Designing a minibinder against FlhD

How does a small protein grip a surface rich in leucine and isoleucine? Such side chains offer no hydrogen bonds, so a partner must match their shapes while accommodating the backbone and charged groups nearby. That was the problem posed by this site on the flagellar transcriptional regulator FlhD from Ralstonia pickettii. Every structure and outcome here was computed, and none was measured.

The target sequence was: MEATSLLSEIRSLNIAYLRLARRLLATDQALATTALGISQSMGEALLTLDEEACVRMAQTNLFLCRIHFDDRVLAALLAGPRLELLESPASAGKAAPAIA

The starting binder, 81 residues long, was: NLTDEDLSPEEYERYLAGYILHKIEVAYLEFKLEKDKKKAKKTLRSYYKDFKKKKFSKSNRNLIIRFFSAYFRLIDEDPTN

Modelled complex:
């Protein structure tokens, strides 16, 4: 396993986010702006970027992706964890302990 | 410019927690694009397994666990598949 720097991983995540955001916007702009939590004008701006511009924007130490807090996410966070959903079916033979 | 060695242990933990939370969000956005529940759930389980190997304060660990569970539930309950 290559254990690269955390900040390098963050920049790689920013690249992945921008590429994904532009694909979402190109597919269904209204759905994408809601899912990304951005304005329509910001969505239009992201669609104008070429790949080199995306790579340059991604070279920041800041997270470009926003954590999306809509009512469903908030409700799920308030309901508490369901750890059994996170266990692989292949590892279902052992009960996962509660992680406090 | 900034490297991992420039981060205090507290700053490193905050960046690592943020990284994990944003990976979860990106996986969810990928799900919204691809509409593939099985792939998305497998990705989140893989990230959860990797997360469990990391050391965090109790409060950050609990927050990250709640985010994994919340986003997994959102994918699992999505009517699109």
């Amino acid at each position: 396993m290559e254990a690269t720097s955390l900040l390098s991983e963050i920049r790689s995540l920013n690249i992945a986010y921008l590429r994904l955001a532009r694909r979402l916007l190109a597919t269904d702009q209204a759905l994408a702006t809601t899912a990304l939590g951005i304005s329509q004008s910001m969505g239009e701006a992201l669609l104008t970027l070429d790949e080199e511009a995306c790579v340059r924007m991604a070279q920041t130490n800041l997270f470009l992706c926003r954590i999306h807090f809509d009512d469903r996410v908030l409700a799920a966070l308030l309901a508490g964890p369901r750890l059994e959903l996170l266990e692989s079916p292949a590892s279902a033979g052992k009960a996962a302990p509660a992680i406090a | 410019n900034l490297t991992d060695e420039d981060l205090s242990p507290e700053e490193y933990e905050r960046y690592l927690a943020g990284y994990i939370l944003h990976k979860i969000e990106v996986a969810y956005l990928e799900f919204k694009l691809e509409k593939d529940k099985k792939k998305a759930k497998k990705t989140l389980r893989s990230y959860y397994k990797d997360f469990k190997k990391k050391k965090f304060s109790k409060s950050n660990r609990n927050l990250i666990i709640r985010f994994f569970s919340a986003y997994f539930r959102l994918i699992d309950e999505d009517p699109t598949n």

The first trial made two changes in the binder's first helix, E25I+L33D. Glu25 had rested against the target's Cys65 and Ile67, and Leu33 against its Leu20, Arg23 and Leu24. Computationally, this binder bound far less favorably than the starting design. It could not be placed reliably on the target, so there were no new contacts to read. A carboxylate among leucines was a plausible cause, although the two changes were not separated.

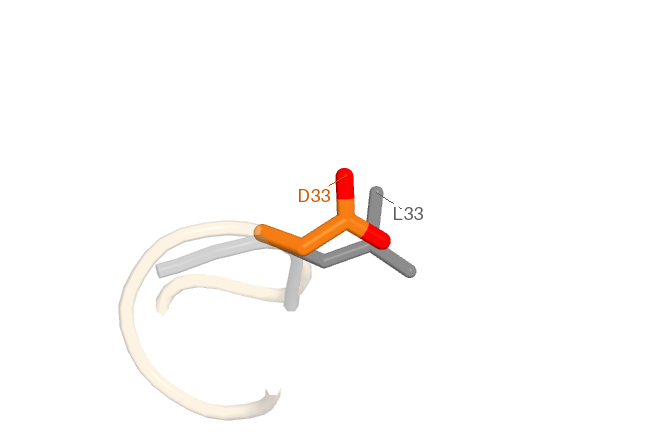
L33D, with the old binder laid onto the new pose, the old side chain gray and the new one orange; target residues, blue in close-ups, were too distant to draw. Here and below, any dashes link polar atoms that lie close in one sampled model; the text follows the consensus of the predictions, so the two can differ.

The second trial returned to the starting design and made Y12R, replacing a first-helix tyrosine that touched the target's Leu6. The prediction flagged this as possibly making no difference to affinity. Arginine still touched Leu6, perhaps because its hydrocarbon stem could stand in for the ring. The change was not kept.

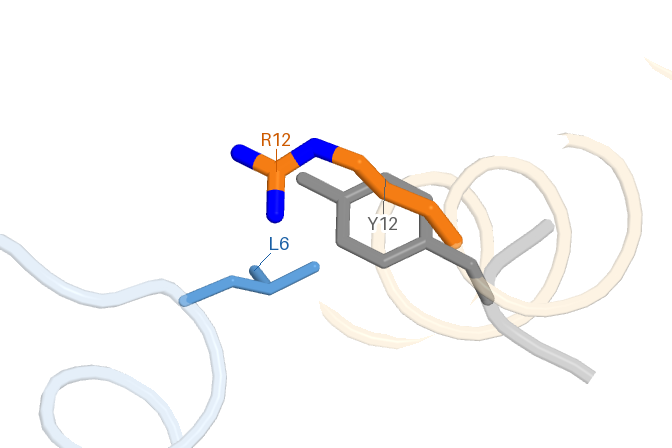
Y12R beside the target's Leu6.

The third trial combined Y15L+F72K. Tyr15, in the first helix, had contacted the target's Leu6, Leu7 and Ile10, while Phe72, in the third, had contacted its Leu85 and Leu86. Under these changes, predicted binding was essentially unaffected. Of those partners, Leu15 retained only Ile10 and Lys72 only Leu86, which suggested that neither ring was essential. The starting design stayed in place.

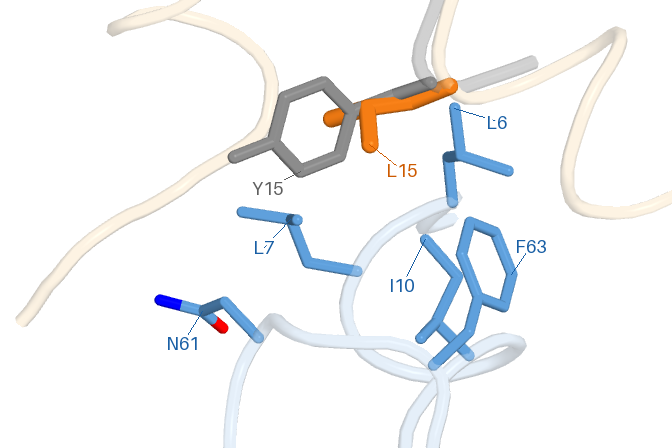
Y15L with the target's Leu6, Leu7, Ile10, Asn61 and Phe63.

The fourth trial was Y12R+F67H. Tyr12 had touched the target's Leu6, and Phe67, in the third helix, had nestled against its Ile67, Phe69 and Leu77. With this pair, the modelled binder appeared to hold about as tightly as the starting design. Arg12 kept its contact, but His67 only grazed the hydrophobic patch. The contacts did not explain why that loosening cost so little, and the pair was set aside.

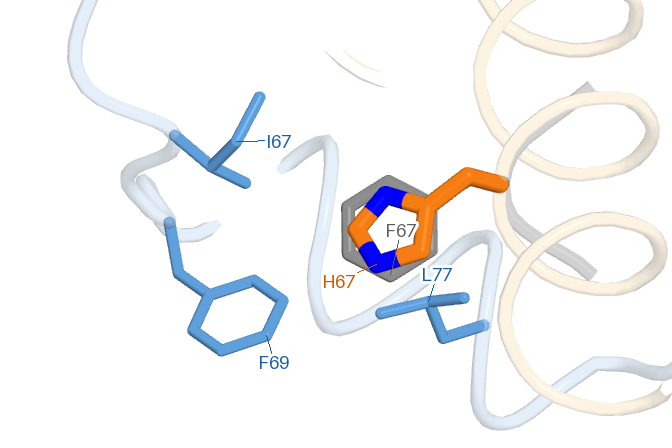
F67H with the target's Ile67, Phe69 and Leu77.

The fifth trial, R66F, replaced a third-helix arginine that hydrogen-bonded to the backbone of the target's Leu77 and lay against its Pro81. There was reason to expect binding neither stronger nor weaker than at the start. Phe66 met the target's Phe69, Leu77 and Leu86, so nonpolar packing may have offset the lost hydrogen bond. Arginine was retained.

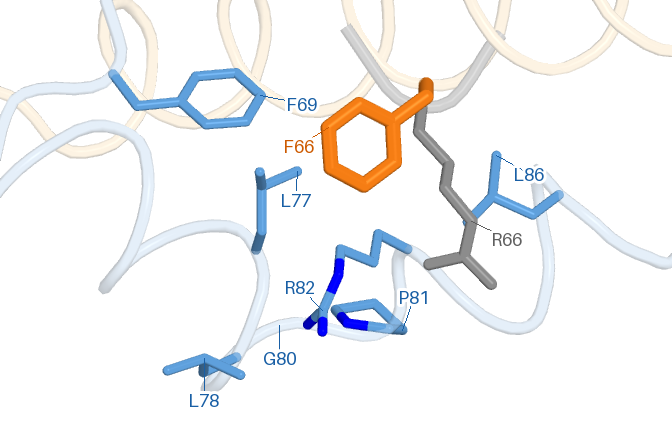
R66F among the target's Phe69, Leu77, Pro81 and Leu86.

The sixth trial made Y28V+L29V in the first helix. Tyr28 had only brushed the target's Arg72, while Leu29 had sat among its Tyr17, Leu20, Leu24, Ala35 and Leu36. Computationally, the variant bound much less favorably than the starting design, and no trustworthy arrangement of the complex emerged. Valine is shorter than leucine and less suited to helices, so it may have underfilled that pocket or unsettled the helix. Neither change could be blamed alone, and both were dropped.

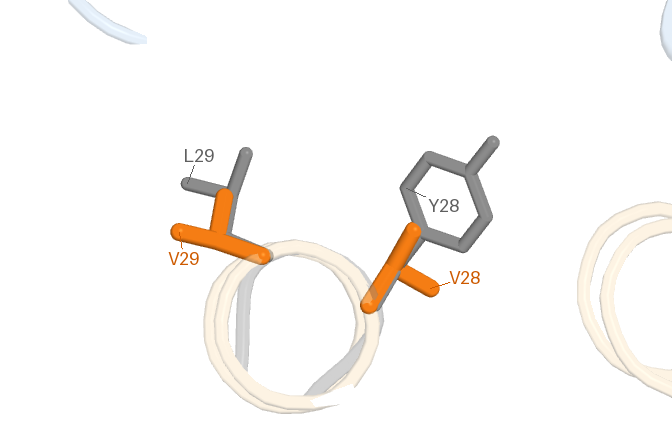
Y28V+L29V, with the old binder laid onto the new pose and no target residue near enough to draw.

The seventh trial was Y12L+Y15V. Both tyrosines had touched the target's Leu6, and Tyr15 also its Leu7 and Ile10. The prediction flagged a possible slight loss of affinity relative to the starting design. Leu12 now met the target's Ala3 and Val15 its Leu6, while the binder's Asp4 lost its hydrogen bond to the Leu6 backbone. Shrinking both side chains may have shifted the fit against the target's amino terminus. The pair was discarded.

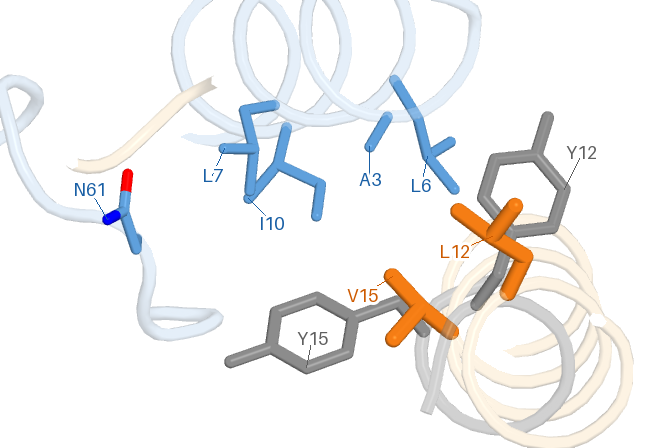
Y12L+Y15V with the target's Ala3, Leu6, Leu7 and Ile10.

The eighth trial combined H22N+S59E. His22, in the first helix, had contacted the target's Phe63, Cys65 and Ile67 and hydrogen-bonded to the Cys65 backbone. Ser59, in the third, had no consistent partner on the target. Under these changes, predicted binding was better than at the start. Asn22 touched Phe63 and Cys65 without that hydrogen bond, and Glu59 found no lasting contact. The contacts did not explain the gain, and neither change could be credited alone. Both went forward in the best design so far.

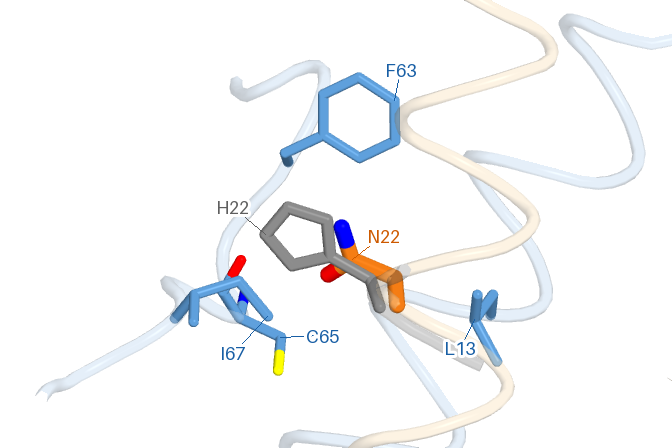
H22N with the target's Leu13, Phe63, Cys65 and Ile67.

The ninth trial added L74Y in the third helix, where Leu74 had leaned on the target's Arg72, Val73 and Ala76. With tyrosine there, the modelled binder appeared to hold about as tightly as the best design so far. Tyr74 hydrogen-bonded to the target's Asp70 and Arg72 but left Val73 and Ala76, apparently an even trade of nonpolar for polar contact. Leucine stayed.

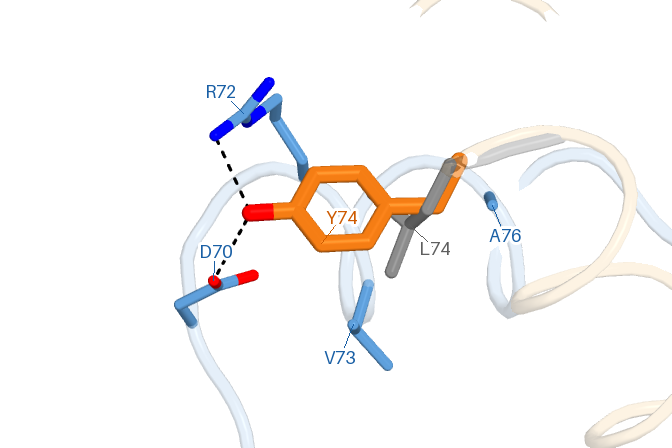
L74Y with the target's Asp70, Arg72, Val73 and Ala76.

The tenth trial, F72Y, put a hydroxyl on the binder ring that lay against the target's Leu85 and Leu86. There was reason to expect binding much like that of the best design so far. Tyr72 touched the same leucines, which presumably had little to offer a hydroxyl. The change was not adopted.

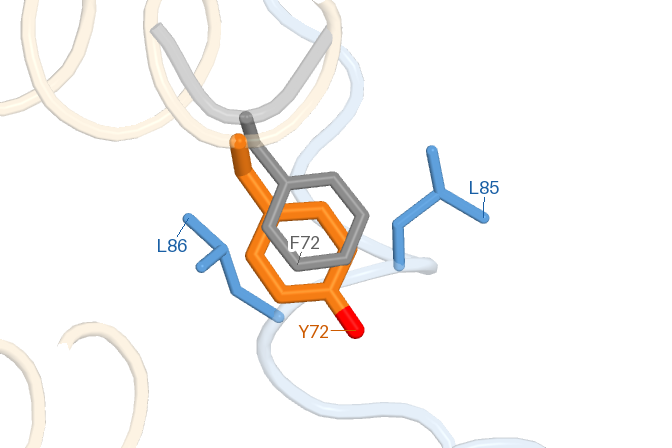
F72Y beside the target's Leu85 and Leu86.

The eleventh trial made Y15L alone. By then, Tyr15 contacted the target's Leu6, Leu7, Ile10 and Phe63. Computationally, this binder bound comparably to the best design so far. Leu15 held on to Ile10 and Phe63, suggesting that a smaller hydrophobic side chain could cover enough of the patch. Tyrosine remained.

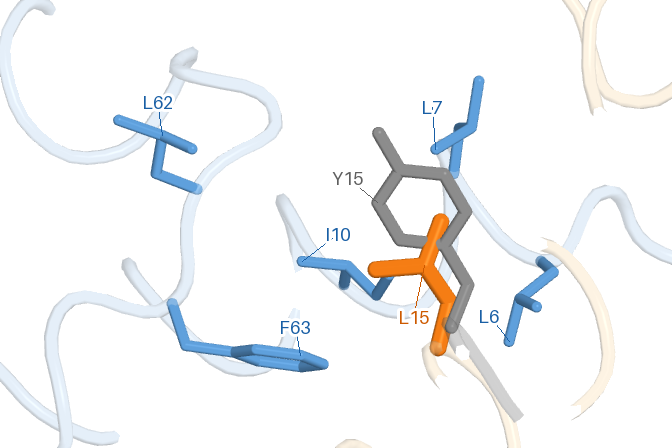
Y15L with the target's Leu6, Leu7, Ile10, Leu62 and Phe63.

The twelfth trial, E25Y, replaced the binder's glutamate beside the target's Cys65 and Ile67. The prediction flagged a possible affinity gain over the best design so far. Tyr25 lay against the target's Cys65, Arg66 and Ile67 and hydrogen-bonded to the backbone of its Ala35. A ring probably suited this largely nonpolar surface better than a carboxylate did, while also reaching a polar partner. The change was carried forward.

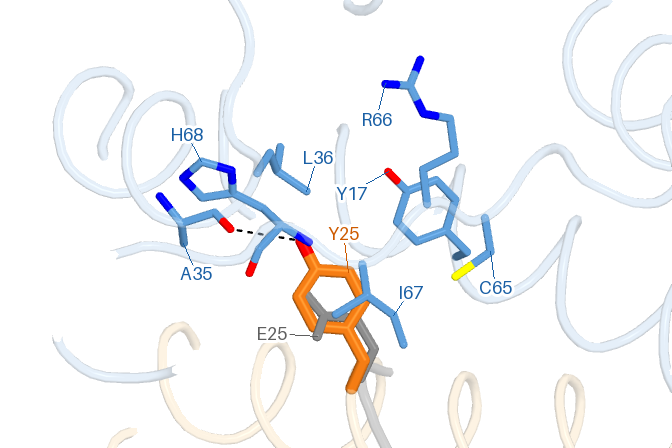
E25Y among the target's Ala35, Cys65, Arg66 and Ile67.

The thirteenth trial, F72V, removed the binder ring that touched the target's Leu85 and Leu86. With valine there, the modelled binder appeared to hold slightly more tightly than the best design so far. Val72 reached both leucines, so a compact side chain seemed sufficient, though the contacts did not explain the small gain. This change was kept.

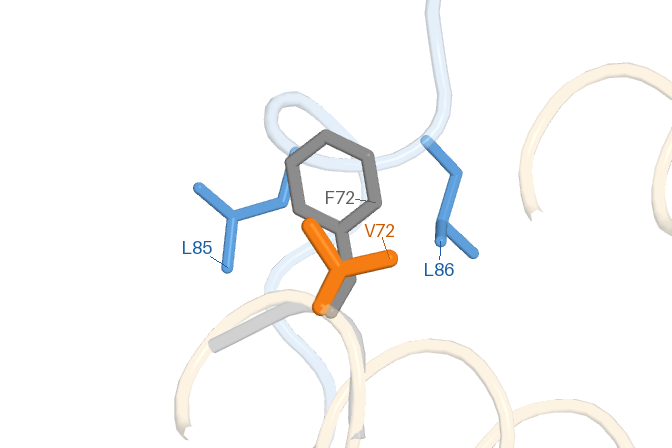
F72V beside the target's Leu85 and Leu86.

The fourteenth trial, V72Y, replaced that valine against the target's Leu85 and Leu86. There was reason to expect binding neither stronger nor weaker than in the best design so far. Tyr72 met the same pair, suggesting that any preference for a small residue was weak. Valine stayed.

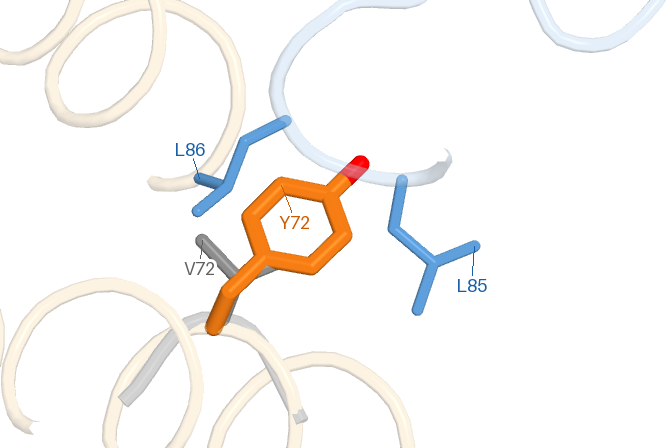
V72Y beside the target's Leu85 and Leu86.

The best design overall carried H22N+E25Y+S59E+F72V. It was predicted to bind far better than the starting design, with a confidently modelled interface.

Its sequence was: NLTDEDLSPEEYERYLAGYILNKIYVAYLEFKLEKDKKKAKKTLRSYYKDFKKKKFSKENRNLIIRFFSAYVRLIDEDPTN

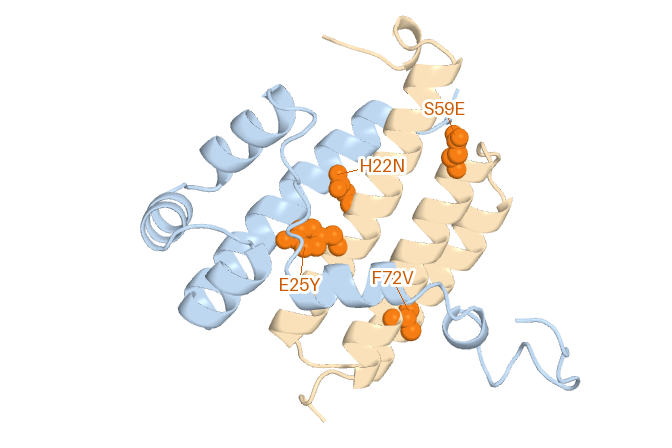
The whole final complex, with the target pale blue, the binder pale orange and the side chains that differ from the start as orange spheres.

So what did this target want from a binder? The predictions favored broad hydrophobic contact, supported by hydrogen bonds to the target's backbone. On the binder's first helix, Leu29 and Leu33 covered the patch around the target's Leu20 and Leu24, while Tyr15 and Tyr19 covered the one around its Ile10. On the third helix, Phe67, Ala70 and Leu74 lined the target's surface from Phe69 to Leu77. The binder's Asp4, Arg45, Arg66 and Ser69 were among those bonding to target backbone.

The clearest single preference was for tyrosine at binder position 25, where it both packed and hydrogen-bonded. Asn22 and Glu59 were favored as a pair. Position 72 accepted several side chains, with a slight edge for valine, and positions 12, 15, 66, 67 and 74 each tolerated a substitution without gain. The predictions mildly disfavored shrinking Tyr12 and Tyr15 together. They strongly disfavored the two pairs that shortened Leu29 or put a charge in place of Leu33, so the cautious reading was to keep both as leucine.